A loop phenylalanine, surrounded by a surface rich in lysine and arginine, marks the site on this target, a SAP domain-containing protein from Leuconostoc.

Target sequence: MVRPEFNKSMRIKDFQSYYWYKTELQQICKKHSLPTTGTKAELTAYIVKLLAGVPVSKIEATRKIRRKGTLKAGSITPNTNILASGFSLNNEARAFFKAYYGLSQFSFKKSMAIKMRAIETTQDKKATVQDLIDLYDHPYENLVTNAEEQTYQ

Starting 64-residue minibinder: QYVVSDARIRRLLERALEKNPGYSYSEIVLAVVEYMEENLGAKYDTDEDFSRALLTAYRIIEEL

Modelled complex:
Amino acid sequence: MVRPEFNKSMRIKDFQSYYWYKTELQQICKKHSLPTTGTKAELTAYIVKLLAGVPVSKIEATRKIRRKGTLKAGSITPNTNILASGFSLNNEARAFFKAYYGLSQFSFKKSMAIKMRAIETTQDKKATVQDLIDLYDHPYENLVTNAEEQTYQ
Amino acid sequence: QYVVSDARIRRLLERALEKNPGYSYSEIVLAVVEYMEENLGAKYDTDEDFSRALLTAYRIIEEL
Repeated sequence: MVRPEFNKSMRIKDFQSYYWYKTELQQICKKHSLPTTGTKAELTAYIVKLLAGVPVSKIEATRKIRRKGTLKAGSITPNTNILASGFSLNNEARAFFKAYYGLSQFSFKKSMAIKMRAIETTQDKKATVQDLIDLYDHPYENLVTNAEEQTYQ
Repeated sequence: QYVVSDARIRRLLERALEKNPGYSYSEIVLAVVEYMEENLGAKYDTDEDFSRALLTAYRIIEEL
């Protein structure tokens, strides 16, 4: 069975009728500026969108690899969307929190970093800097659920 | 207090990024900071110790 080389003029039915290894799908995605990470099914879906005529700029990864944050502290507000802005717990974020709380020193809590990981892992598109402020301000944050504390309640 | 050099942190971050292409910088940075505490003798006795390690890893990954 001879499989033709992939080209973006292929009919979707023809593309789907051949066997493609995941590495081959990744190579096709790379060549056509499509997302290269994800499952075989996800990569196939990107390629099918390309063949259907969807502009490459509108074919977004199901999972996004976050680039480093480029936000300046002065641009950060409590309403800043964490995923969309590329917000990170870096020196600009520390400067924001210093100014927000009026502190000469500010150290991130481990709970904030865990929250950032949870936001990224679940792809919580609604999460904002306010969610980190709420963790920092919350009076029982350090009481987060150990069995002994729960037992006494 | 931690004992892990910036050069070693860079290599850990590079390897973690390579092996985990679907993961964000936030996920990778925290995993490396945790790995250093669990396996390489880094100690985060205070929020400041943890924050310094985190900021160092973020600075390095942003330079890659």

All structures and binding effects are computed by a model, and none is measured. Initially, binder helix 3 lies against target Phe108 and Leu89, while helix 2 carries Glu34 and Glu37, which form salt bridges with target Arg117 and Lys110.

The P21A/E48R/E62V mutant is strongly disfavored by the calculation. Binder Pro21 has no stable target contact, Glu48 only grazes target Ser107, and Glu62 grazes Ser88 and Asn90. The mutant cannot be placed reliably, and these sparse contacts do not explain why.

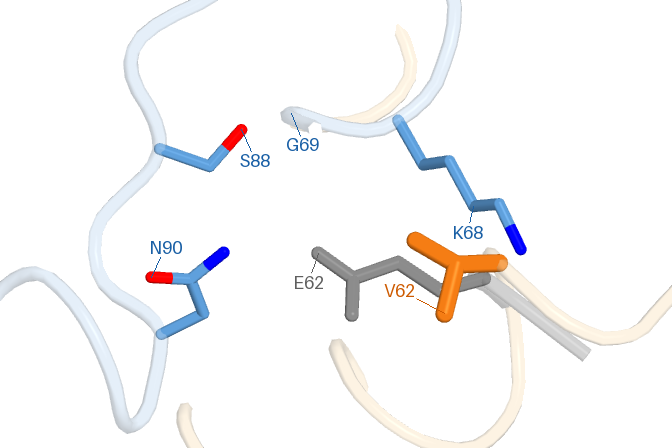
E62V laid onto the earlier pose near target Ser88 and Asn90, with the old side chain gray, the new one orange and target residues blue. Here and below, any dashes link polar atoms that lie close in one sampled model; only those that persist from model to model count as bonds in the text.

With S26N/L55Q, predicted affinity rises sharply. In helix 2, Ser26 hardly reaches the target, whereas Asn26 hydrogen-bonds to target Ser88, Glu120 and the Phe87 backbone. In helix 3, Gln55 keeps the leucine's contacts with target Asn90, Arg94 and Phe108 and adds hydrogen bonds to the Leu89 and Asn91 backbone. Amides plausibly suit these exposed polar groups, although the edits cannot be credited separately. The backbone of binder Asn20 and Tyr23 also bonds to target Arg66. This mutant becomes the current lead.

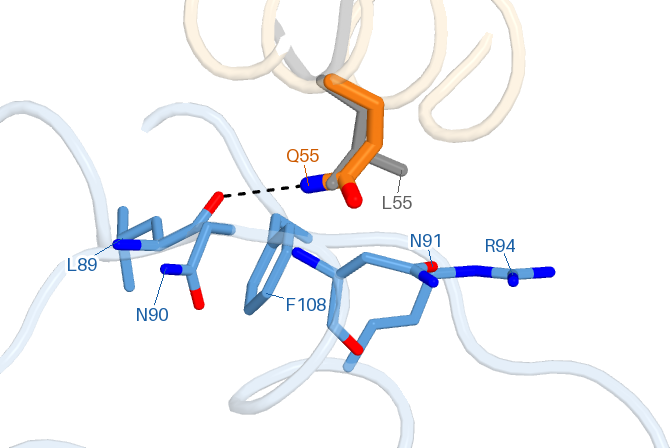
L55Q with target Leu89, Asn90, Asn91, Arg94 and Phe108.

N20W/Y58S/L64D scores far below the current lead and yields no dependable complex. Binder Asn20 and Leu64 make backbone hydrogen bonds to target Arg66 and Lys68, while Tyr58 covers the target loop from Ser88 to Asn90. Serine is probably too small to replace that ring, but any of the edits could be responsible.

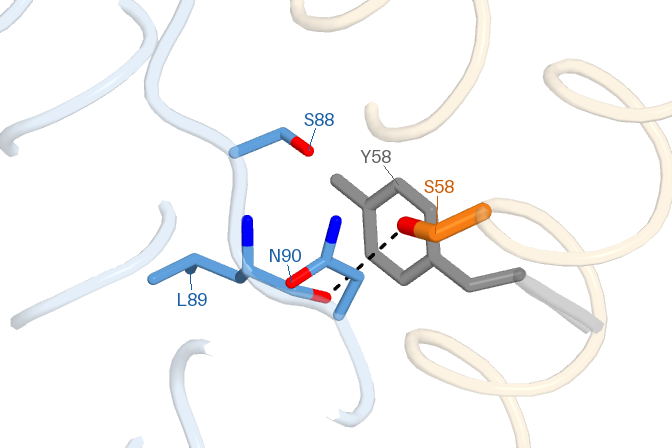
Y58S beside target Ser88, Leu89 and Asn90.

For Y25F/N26D, predicted binding is much weaker, and the binder's placement is uncertain. In the current lead, Tyr25 rests against target Arg66, Arg67 and Lys68, and Asn26 bonds to target Glu120. Aspartate cannot donate a side-chain hydrogen bond and might be repelled by Glu120 in this arrangement, though the lost tyrosine hydroxyl may also matter.

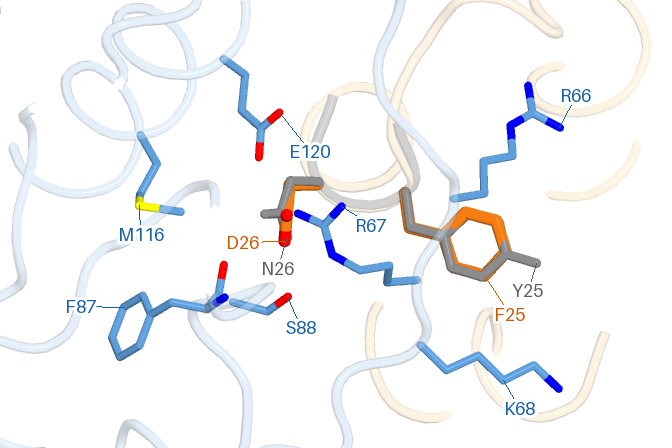
N26D and Y25F laid onto the earlier pose near target Arg66, Lys68, Ser88 and Glu120.

G22D/E34Q leaves predicted affinity essentially unchanged and is not retained. Gln34 replaces the salt bridge to target Arg117 with a hydrogen bond, suggesting that a neutral acceptor can serve here. Loop residue Gly22 only brushes the target, and Asp22 finds no lasting partner. The binder loop loses contacts with target Arg66 and Thr37, while the backbone of binder Leu64 gains a bond to target Lys22.

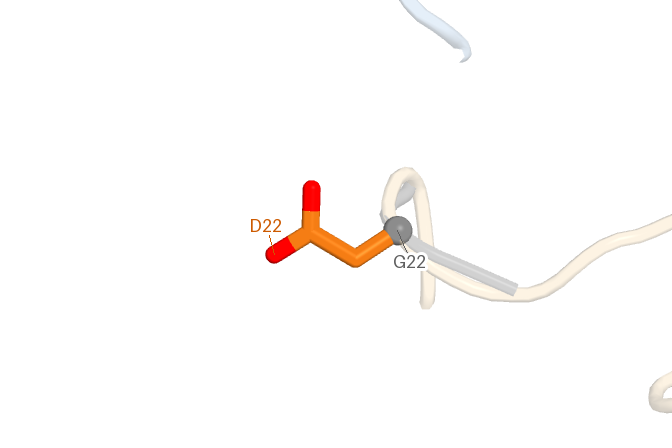
G22D with the old binder laid onto the new pose, where no target residue is close enough to be drawn.

The calculation favors Y25F/L54W/L64I. In helix 3, Trp54 preserves the leucine's packing against target Leu89 and Phe108, extends to Ala113 and hydrogen-bonds to the Leu89 backbone. Phe25 retains only Arg67 among the tyrosine's target partners, Ile64 loses the backbone bond to target Lys68, and the binder loop releases Arg66. Binder Leu30 now reaches target Ile114. The fuller packing of tryptophan is a plausible source of the gain, though it is not isolated. All three edits pass into the current lead.

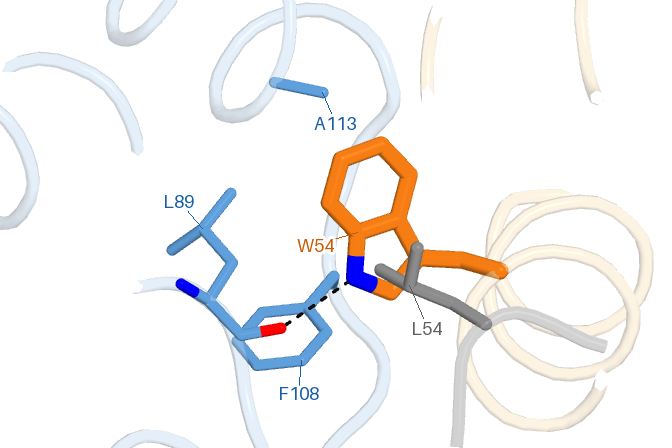
L54W with target Leu89, Phe108 and Ala113.

Predicted affinity falls steeply with L30E. Leu30, in binder helix 2, sits against target Ala113, Ile114 and Arg117, and the mutant has no reliable binding mode. Despite the nearby arginine, this patch probably needs a nonpolar partner, since a carboxylate is costly to shield from water.

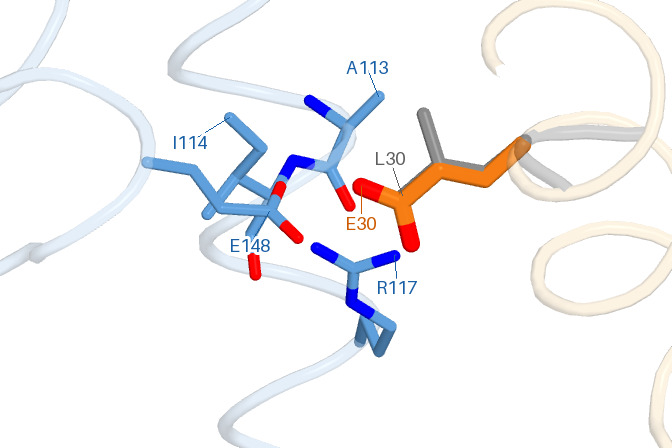
L30E laid onto the earlier pose near target Ala113, Ile114 and Arg117.

N26D on its own scores above the current lead and replaces it. By this stage binder Asn26 has lost its earlier hydrogen bonds and only skims the target. Asp26 contacts target Ser88 and hydrogen-bonds to the Leu89 backbone, presumably as an acceptor. Binder Asn20, Tyr23 and Phe25 also re-engage target Arg66. The same Phe25 and Asp26 pair was strongly disfavored alongside Leu54 and Leu64, so its effect evidently depends on the rest of the binder.

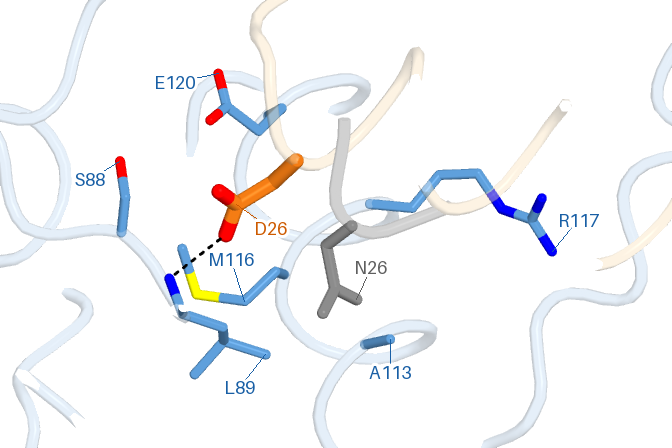
N26D with target Ser88, Leu89, Met116 and Glu120.

E27K scores about level with the current lead and is set aside. In helix 2, Glu27 forms a salt bridge with target Arg63 but lies near the like-charged Glu120. Lys27 instead lies along target Arg117 and Glu120 and hydrogen-bonds to Thr121. The pose shifts, and the binder's backbone bonds move from target Arg66 toward Arg63, so gains and losses appear to cancel.

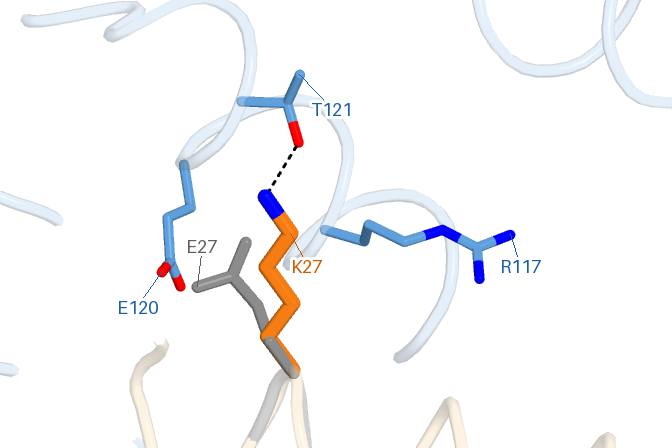
E27K with the old binder laid onto the new pose, showing target Arg117, Glu120 and Thr121.

W54F makes predicted binding markedly weaker. Binder Phe54 still meets target Leu89 and Ala113, but loses Phe108 and the hydrogen bond to the Leu89 backbone. Binder Asn20 and Phe25 also lose target Arg66. Aromatic character alone thus seems insufficient, and the larger indole with its NH donor probably fits better.

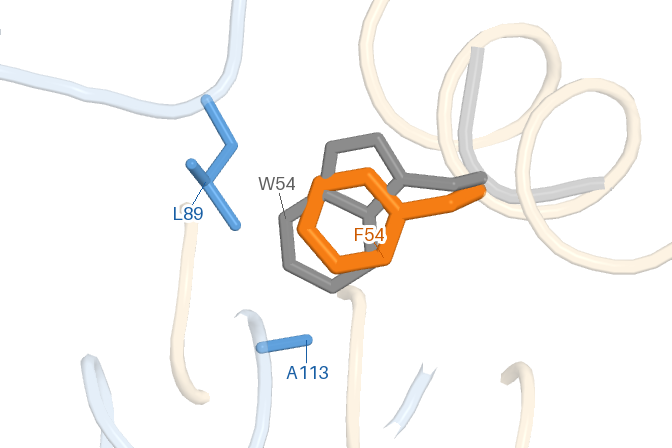
W54F with the old binder laid onto the new pose, showing target Leu89 and Ala113.

L17Q/F25W/W54F is heavily disfavored by the calculation, which settles on no trustworthy pose. Leu17 in binder helix 1 touches target Arg66, and Phe25 touches Arg66 and Lys68. Because W54F is already costly alone, the result says little about the other edits.

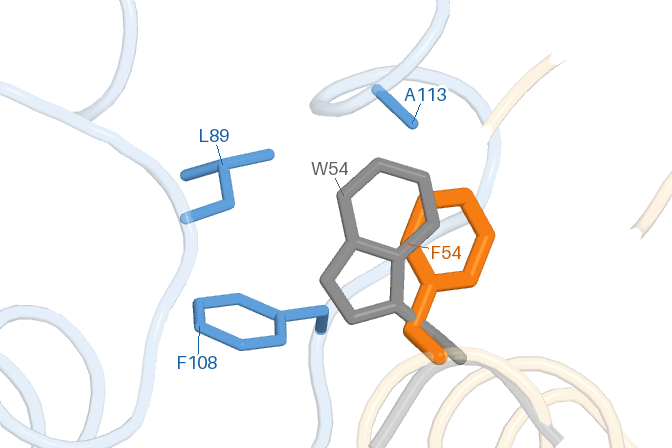
W54F laid onto the earlier pose near target Leu89, Phe108 and Ala113.

With L12Y/E37W, predicted affinity falls substantially and the docking is unresolved. Leu12 in binder helix 1 makes no consistent target contact, whereas Glu37 pairs with target Lys110. Tryptophan cannot form that salt bridge, although tyrosine might also disturb the binder's own fold.

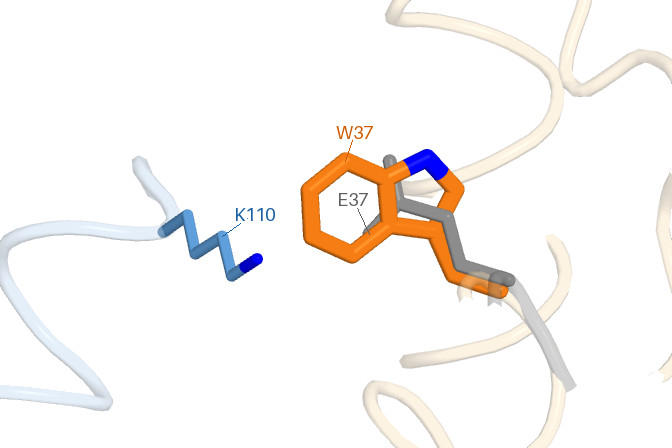
E37W laid onto the earlier pose near target Lys110.

D26K scores far below the current lead, with no credible placement. Binder Asp26 fits against target Ser88 and the Leu89 backbone. Lysine is longer, positive and unable to accept a side-chain hydrogen bond, so it probably suits this spot less well than serine, asparagine or aspartate.

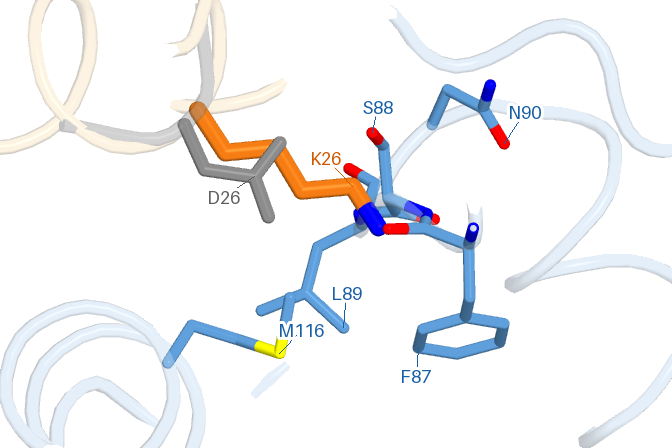
D26K laid onto the earlier pose near target Phe87, Ser88, Leu89 and Met116.

Predicted binding is far weaker for R15K/E34Y, and its geometry is uncertain. Arg15 in binder helix 1 has no regular target partner, while Glu34 pairs with target Arg117. Since glutamine was tolerated in an earlier mutant, the bulk of tyrosine is a likelier cause than lost charge alone, but R15K is not excluded.

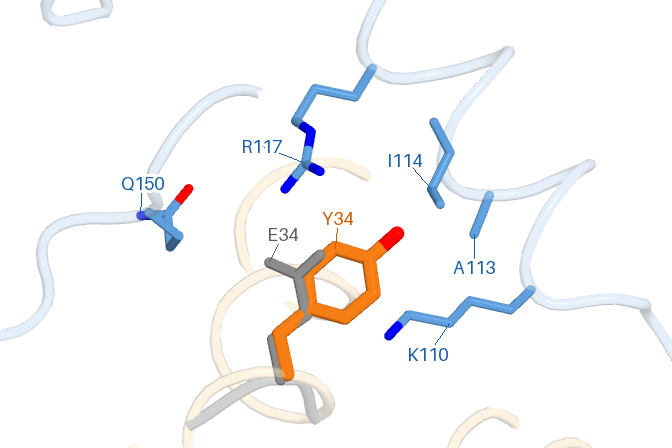
E34Y laid onto the earlier pose near target Lys110, Ile114 and Arg117.

Q55G produces no appreciable change in predicted affinity and is not kept. Binder Gln55 hydrogen-bonds to target Arg94, which Gly55 scarcely reaches. The pose shifts and some contacts with target Arg66 are lost, but binder Ser51 takes up a hydrogen bond to Arg94, possibly compensating.

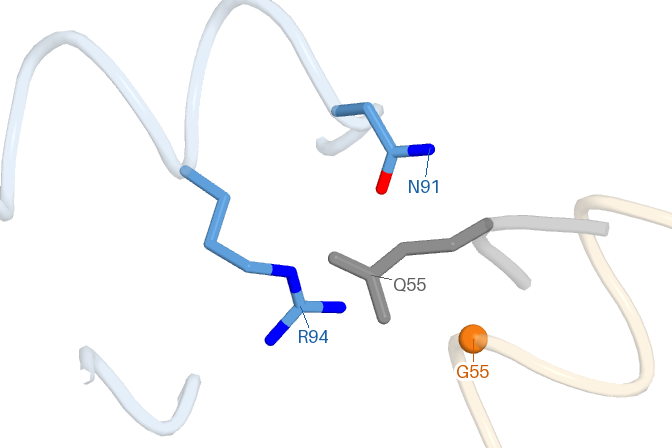
Q55G with target Asn91 and Arg94.

Y23M is disfavored by the calculation. In the binder loop, Tyr23 lies over target Gly38 and Thr39, and its backbone bonds to Arg66. Met23 only grazes target Arg63, and in the shifted pose binder Asn20 and Phe25 also lose Arg66. The flat ring may help hold this loop against the target.

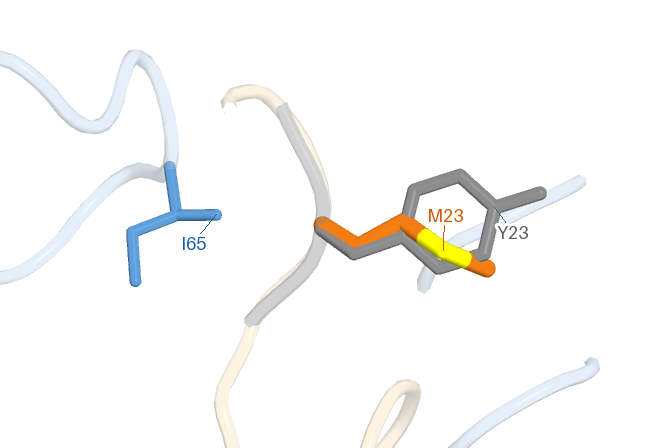
Y23M with the old binder laid onto the new pose, showing target Ile65.

The best design overall carries Y25F/S26D/L54W/L55Q/L64I. It scores far above the starting design, and its interface is predicted with confidence.

Final sequence: QYVVSDARIRRLLERALEKNPGYSFDEIVLAVVEYMEENLGAKYDTDEDFSRAWQTAYRIIEEI

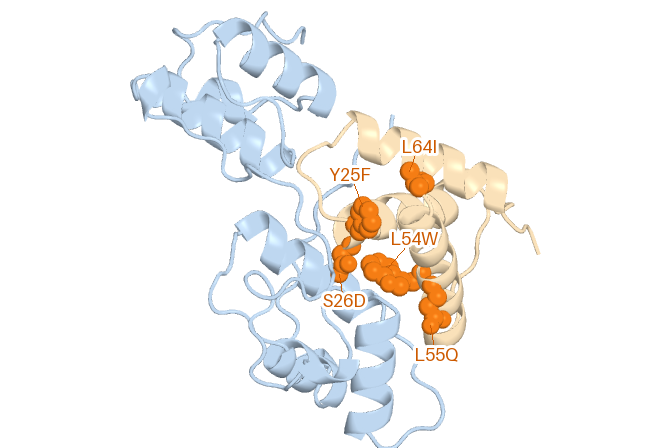
The final complex, with the target pale blue, the binder pale orange and side chains that differ from the start as orange spheres.

The predictions favor a nonpolar center bordered by polar contacts. The clearest preferences are tryptophan at binder position 54, spanning target Leu89, Phe108 and Ala113 while bonding to the Leu89 backbone, and leucine at 30 against target Ala113 and Ile114. With Trp54 and Ile64 present, position 26 favors a short acceptor, aspartate, beside target Ser88 and Leu89. Tyrosine is preferred at 23, in the loop that engages target Arg66.

Binder Phe50 and Tyr58 extend the packing, and Glu34 and Glu37 pair with target Arg117 and Lys110, although none is tested alone. Positions 27 and 55 are more permissive. The calculations argue against glutamate at 30, lysine at 26, phenylalanine at 54 and methionine at 23 and, less certainly, against bulky aromatics at 34 and 37 or a small residue at 58.